The target is a Zf-HC2 domain-containing protein from Streptomyces.

Target sequence: MEIPMVMPPDEPRPESGAYVLGILEPAETADFESHLVTCWICLEEVHSLGEIKRMLDWLLHRRPDPGGHWP

Starting nanobody, numbered sequentially along the chain: EVKLVESGGGLVQPGGSLRLSCAASGSISSFLAMGWYRQTPGKQRDLVADITSVDLTRYGDSVKGRFTISRDNTKNTVYLQMNSLKPEDTAVYYCYGKLTARTEYWGQGTQVTVSS

Computed backbone of the complex, before any changes:
């Protein structure tokens, strides 16, 4: 008797960071977006990373001198 | 504590249009997704449309091409523009908002009736 292995329905995928940075190839982007509309865990990760990227983009646009922003 | 307030339902003739609104009492920029389900008596709720925080959209097969979902973060409101309405679109339309992977909120529903 075989016991089937059941995969979790909302398993996280590793593409969230690359997706948020916009560096996935077009076919990879489309595949990941198909996953995003069915996976709340990945969508939550993308949302969180997107907020961090938006904040970093805002800070870099204001561009303190690299040597001056660390203290 | 988040409240979703639906508006814009009503009676409309076949071929007509309606625009549903769903206003949130908190910031919708925190939501992973917002959208609409509909329910007819004796059936399960079916996805009509939703829009994610990254502006990916889904549409139910029977409404694709006729309905358009949109979001206005400054008004904390999601809109459903419903065009070319048919009698089979008659249902109670529920707004929902997905706050986290495990937390969601629902409106009380608004009736849409398409009848001559």
């Amino acid at each position: 008797m075989e016991i089937p292995m059941v995969m979790p329905p909302d398993e996280p995928r590793p593409e969230s960071g690359a997706y948020v940075l916009g560096i996935l190839e077009p076919a990879e982007t489309a595949d990941f977006e198909s996953h995003l509309v069915t996976c709340w865990i990945c969508l939550e990760e993308v949302h969180s990373l997107g907020e961090i990227k938006r904040m970093l983009d805002w800070l870099l646009h204001r561009r303190p001198d690299p040597g001056g922003h660390w203290p | 504590e988040v409240k979703l307030v639906e508006s814009g339902g009503g009676l409309v003739q076949p071929g007509g249009s309606l625009r549903l609104s769903c206003a949130a009492s908190g910031s919708i920029s925190s939501f992973l997704a917002m959208g609409w389900y509909r329910q007819t008596p004796g059936k399960q709720r079916d996805l009509v449309a939703d829009i994610t925080s990254v502006d990916l959209t889904r549409y139910g097969d029977s409404v694709k091409g006729r309905f358009t979902i949109s979001r206005d973060n400054t008004k904390n409101t999601v809109y459903l523009q419903m065009n070319s309405l048919k009698p089979e679109d008659t249902a109670v339309y529920y707004c929902y908002g997905k706050l986290t992977a495990r937390t969601e909120y629902w409106g009380q529903g608004t009736q849409v009736t398409v009848s001559s």

Every structure here is computed, and every gain, loss or lack of change is a prediction rather than a measurement.

## Round 1: R58L/T100Y

The binder's R58, in CDR2, lies against target V37 and hydrogen-bonds to its backbone, while T100 in CDR3 only grazes target E44. Together, R58L/T100Y is predicted to destabilize the complex severely, so the starting design remains the current lead. No reliable binding geometry emerges. Leucine cannot make arginine's side-chain hydrogen bond, and tyrosine may be too large at 100, but either edit could be responsible.

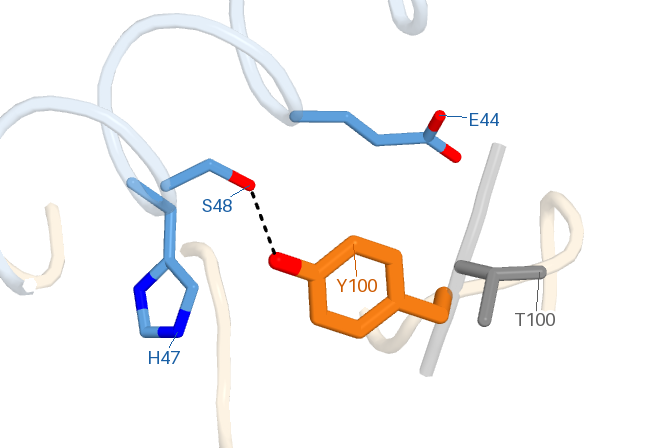
T100Y near target E44, H47 and S48, with the old side chain gray, the new one orange and target residues blue. Dashes in these pictures mark polar contacts in a single prediction; a bond that most other predictions lack is treated as absent in the text.

## Round 2: F31S/A101S

Serines replace F31 in CDR1, which brushes target H47, and A101 in CDR3, which rests on target W40. The prediction is a much less stable complex, and the pair is dropped. The variant cannot be placed with confidence. A hydroxyl may suit the tryptophan surface poorly, or F31 may help shape its own loop.

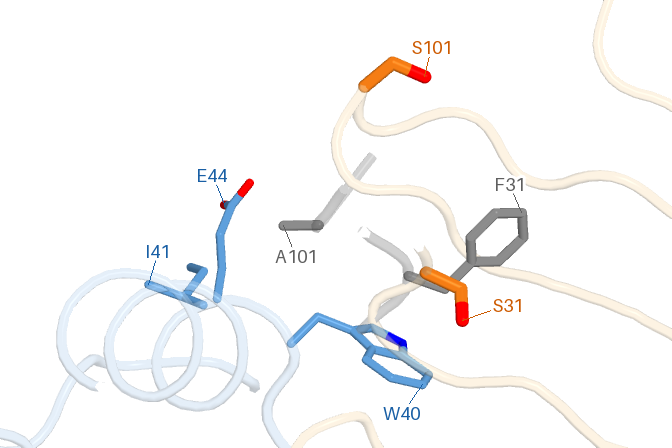
A101S and F31S, overlaid on the earlier pose, with target W40, I41 and E44.

## Round 3: F31Y/T52Y

Tyrosine goes in at F31, on the fringe of target H47, and at T52 in CDR2, which sits against target L43. Predicted stability is essentially unchanged, and the current lead stays. Y31 still only skims H47, whereas Y52 contacts target V37, W40 and L43 and hydrogen-bonds to the V37 backbone. The binder shifts, however, and its L56 loses target L36, so gains and losses may cancel.

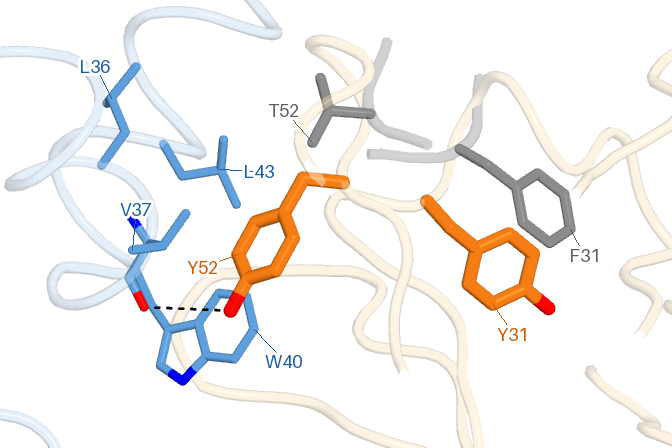
T52Y and F31Y with target L36, V37, W40 and L43.

## Round 4: K98F

K98 in CDR3 lies against target W40. On its own, K98F is predicted to destabilize the complex and is not kept. There is no dependable pose to inspect, but a flexible, positively charged chain may fit alongside the indole ring in a way that a rigid phenyl group cannot.

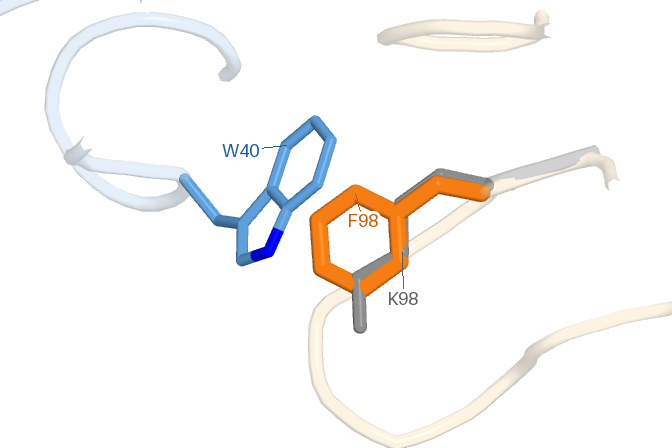
K98F, overlaid on the earlier pose, beside target W40.

## Round 5: L56Y

L56Y enlarges a CDR2 leucine that nestles against E33, L36 and V37 on a target helix. The modelled complex is destabilized, so leucine stays. The variant's placement is uncertain; plausibly this patch accommodates a compact aliphatic group better than a long ring with a polar tip.

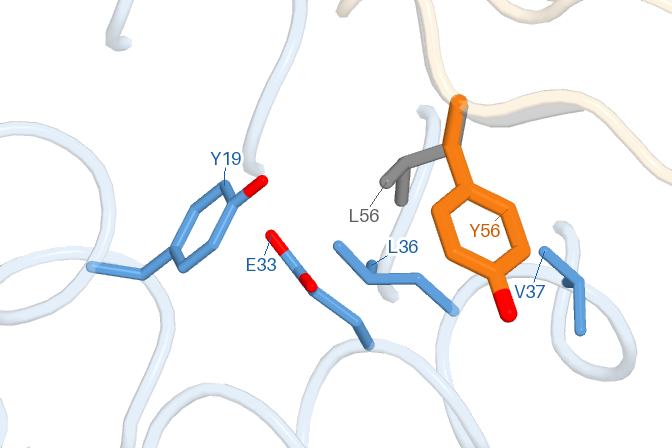
L56Y, overlaid on the earlier pose, with target Y19, E33, L36 and V37.

## Round 6: S53I/A101P

S53 in CDR2 touches and hydrogen-bonds to target H47, and A101 rests on target W40. S53I/A101P is predicted to stabilize the complex and becomes the current lead.

I53 gives up the hydrogen bond but contacts both L43 and H47, while P101 spreads over target W40, I41 and E44. The pose shifts, bringing binder W106 onto target P4 and taking binder L32 off H47. Broader nonpolar contact with the helix is a likely reason, and proline may also stiffen CDR3, though the two contributions cannot be separated.

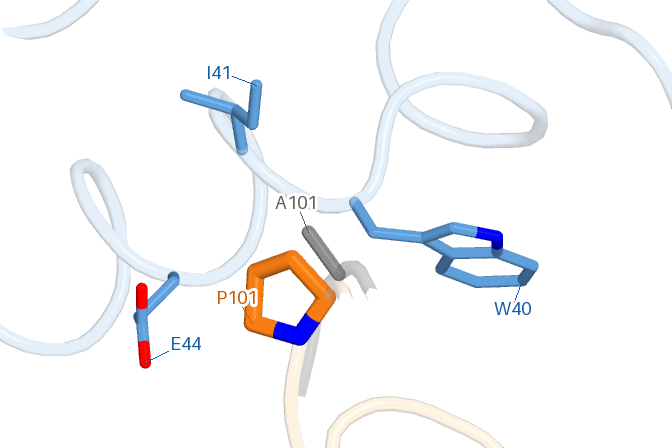
A101P with target W40, I41 and E44, the old binder overlaid on the new pose.

## Round 7: V54W/K98F

V54 in CDR2 scarcely reaches target L43 and V46, and K98 still lies on target W40. With V54W/K98F, predicted stability falls sharply, and neither edit is retained. No convincing pose is found. K98F was already unfavorable alone, and tryptophan may add crowding at 54.

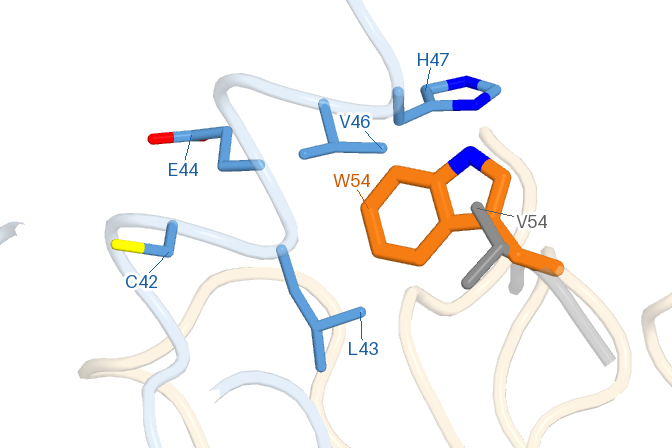
V54W, overlaid on the earlier pose, near target L43, V46 and H47.

## Round 8: I53H

I53H swaps the isoleucine lying across target L43 and H47 for an imidazole. This single edit is predicted to destabilize the complex greatly, so I53 stays. The new contacts cannot be assigned reliably, but a flat, polar ring is probably a poor substitute for branched hydrocarbon here.

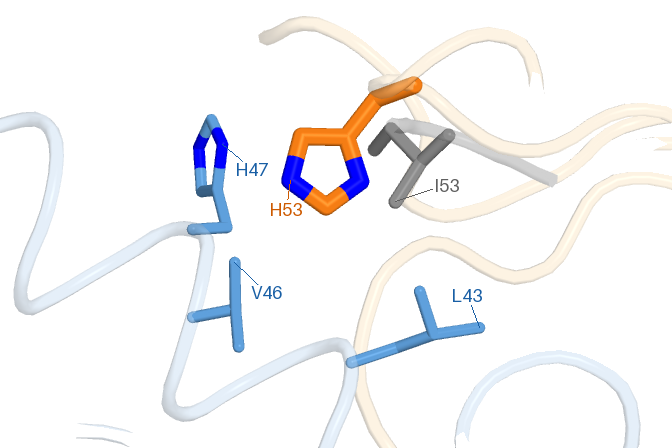
I53H with target L43, V46 and H47.

## Round 9: V54I/K98R

V54, at the edge of target L43 and V46, gains a carbon, and K98, against target W40, becomes arginine. The complex is predicted to be more stable, and both edits enter the current lead. I54 now bears on L43 and R98 keeps the W40 contact, although binder W106 leaves target P4. Isoleucine may fill a small gap, and guanidinium can stack well on an indole; either or both could explain the gain.

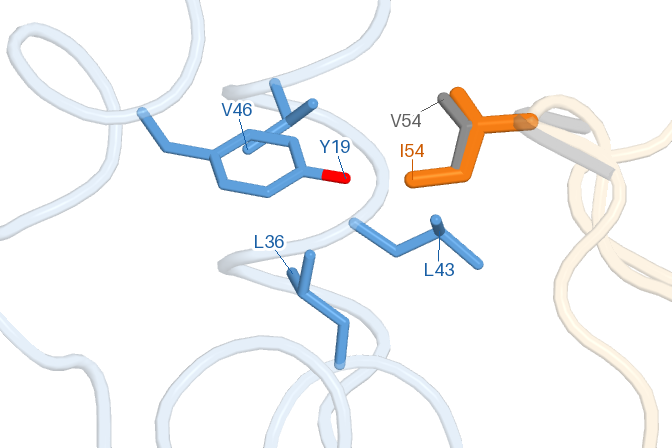
V54I with target Y19, L36, L43 and V46.

## Round 10: D50F

D50 in CDR2 makes no persistent contact with the target. D50F is predicted to stabilize the complex and is carried forward. The new ring settles against target V37 and W40, binder Y96 also comes onto W40, and binder R58 recovers its hydrogen bond to the V37 backbone. Replacing a carboxylate with a phenyl group probably completes a hydrophobic cluster around the tryptophan.

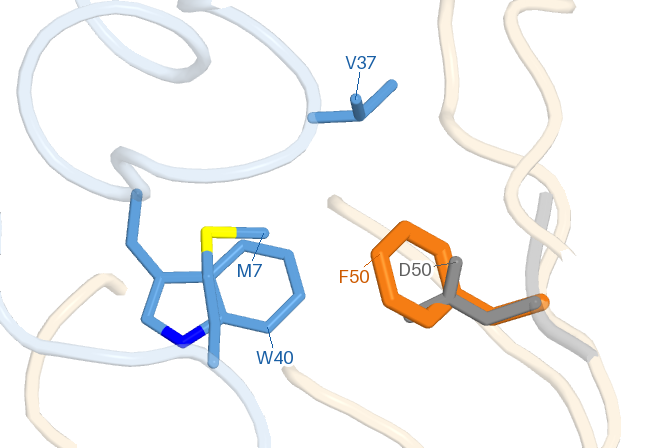
D50F with target M7, V37 and W40, the old binder overlaid on the new pose.

## Round 11: T52F

T52F puts a ring in place of the threonine touching target L43. The edit destabilizes the computed complex and is set aside. F52 reaches target M5, V37, W40 and L43, and binder L32 picks up W40 and L43, but binder F50 loses V37 and Y96 loses W40. The ring may be competing for surface that is already well covered. As with tyrosine at this position, extra contacts come with losses elsewhere.

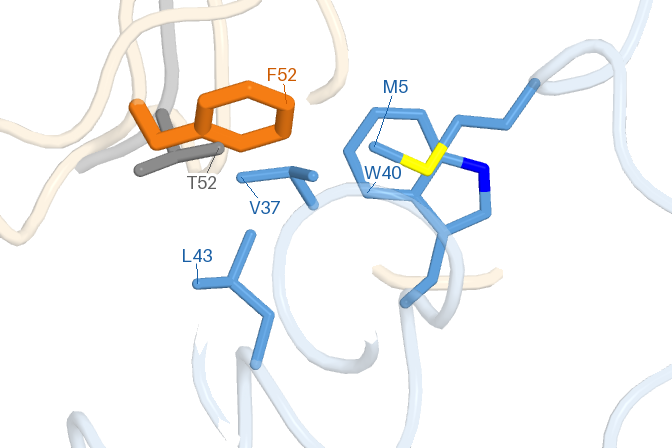
T52F with target M5, V37, W40 and L43.

## Round 12: F50H/I54L

In the current lead, F50 covers target V37 and W40, and I54 meets both L43 and V46. F50H/I54L is expected to destabilize the complex and is not adopted. L54 keeps the same partners, but H50 holds only W40, and binder R58 loses its bond to the V37 backbone. New contacts from binder T52 to V37 and I53 to L43 do not appear to compensate. The pattern points toward histidine, although I54L is not tested alone.

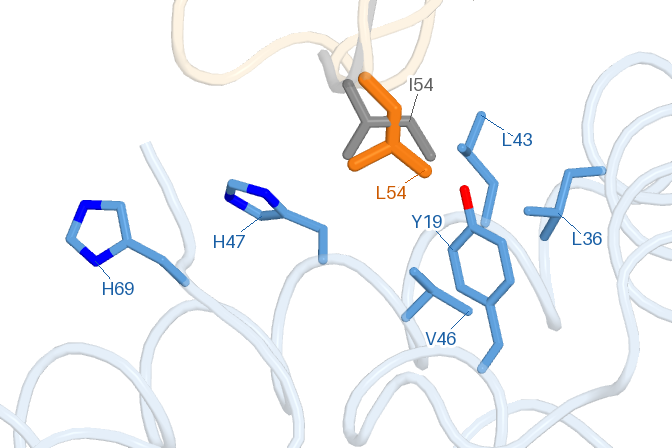
I54L with target residues including L36, L43, V46 and H47.

## Round 13: I53N

I53, which by now leans on target H47 alone, becomes asparagine. Predicted stability drops, and isoleucine is retained. N53 hydrogen-bonds to H47 but no longer packs against it. Taken with the serine and histidine variants, this suggests that nonpolar contact is worth more here than a polar interaction that must compete with water.

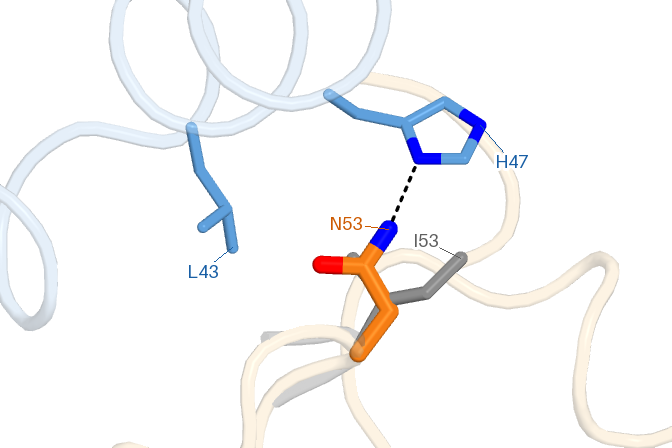
I53N with target L43 and H47.

## Round 14: Y96L/T100Y

Both edits fall in CDR3, where Y96 contacts target W40 and T100 lightly touches target E44. A large destabilization is predicted, leaving the current lead unchanged. With no trustworthy pose, the cause remains open. Removing a ring from beside W40 may be costly, but T100Y also appeared in the strongly unfavorable pair of round 1.

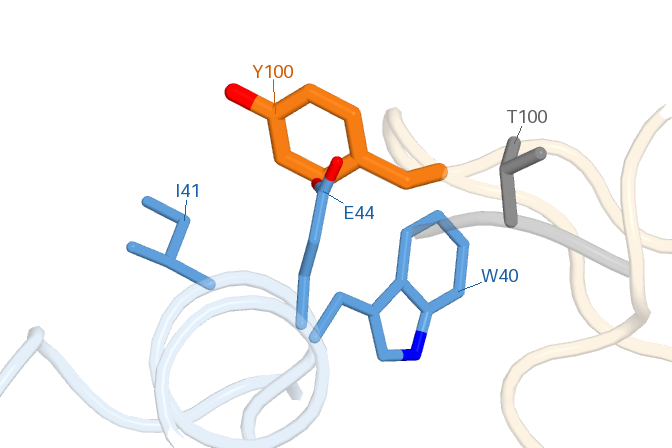
T100Y with target W40, I41 and E44.

## Round 15: R98F/E104W

Aromatic residues replace R98, which lies on target W40, and E104, a CDR3 residue with no lasting target contact. The pair is predicted to destabilize the complex markedly and is discarded. The binder finds no well-defined position. This agrees with the earlier results for phenylalanine at 98, while the effect of W104 itself is unknown.

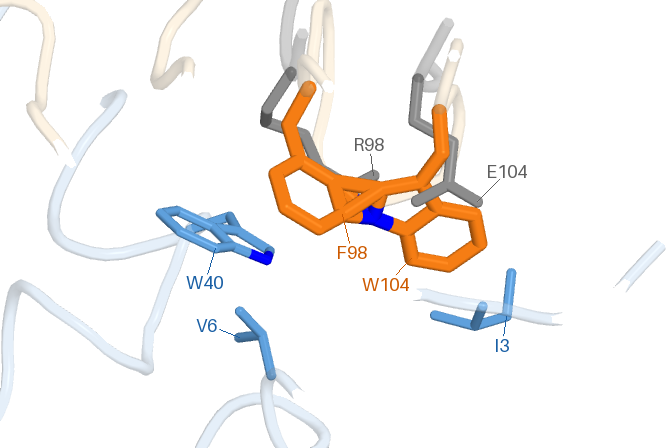
R98F and E104W with target I3, V6 and W40.

## Round 16: L32A/R98F

L32A trims a CDR1 side chain that rests on target E44, and R98F again changes a partner of target W40. The modelled complex is strongly destabilized, and the current lead stands. The pose is too uncertain to read, but shortening L32 may compound the apparent cost of phenylalanine at 98.

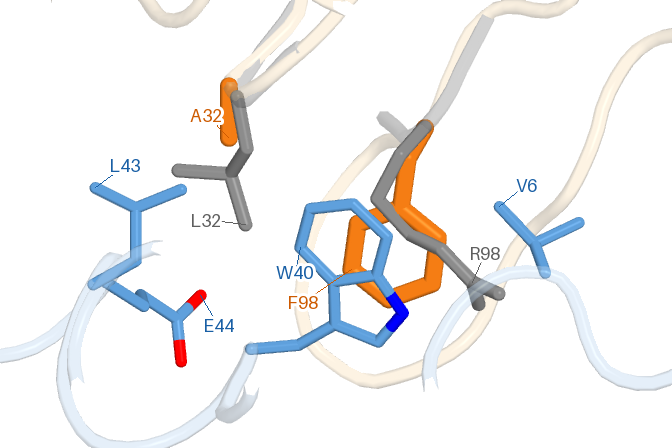
R98F and L32A, overlaid on the earlier pose, with target V6, W40, L43 and E44.

## What the predictions favor

The best design is the one from round 10, carrying D50F/S53I/V54I/K98R/A101P. Its complex is predicted to be far more stable than the starting one, and its interface is modelled with confidence.

Final sequence: EVKLVESGGGLVQPGGSLRLSCAASGSISSFLAMGWYRQTPGKQRDLVAFITIIDLTRYGDSVKGRFTISRDNTKNTVYLQMNSLKPEDTAVYYCYGRLTPRTEYWGQGTQVTVSS

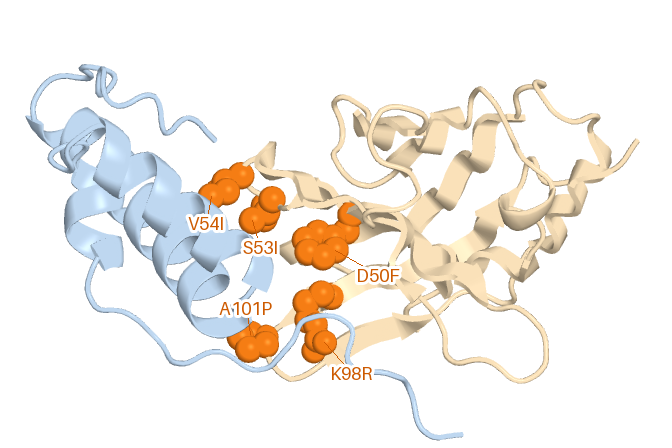
The whole final complex, with the target pale blue, the binder pale orange and side chains that differ from the start as orange spheres.

The predictions favor a binder that surrounds target W40 and covers the neighboring helical surface with well-fitted, mostly nonpolar groups. Around W40, that means a phenyl ring at binder position 50 and a long cationic chain at 98, alongside A33, Y96 and P101, which also reaches target I41 and E44. Branched aliphatic residues at binder 53 and 54 suit target L43, V46 and H47, with a small threonine sufficient at 52. Binder L56 covers target E33, L36 and V37, binder R58 supplies the hydrogen bond to the V37 backbone, and binder L32 rests on target E44.

The predictions disfavor polar residues at binder 53, phenylalanine at 98 and tyrosine at 56. Tyrosine at 100, tryptophan at 54 and histidine at 50 are suspect, though each appears only in paired edits. Aromatic rings at 52 touch more of the target without any predicted gain, so added bulk is best avoided where it displaces the contacts of neighboring residues.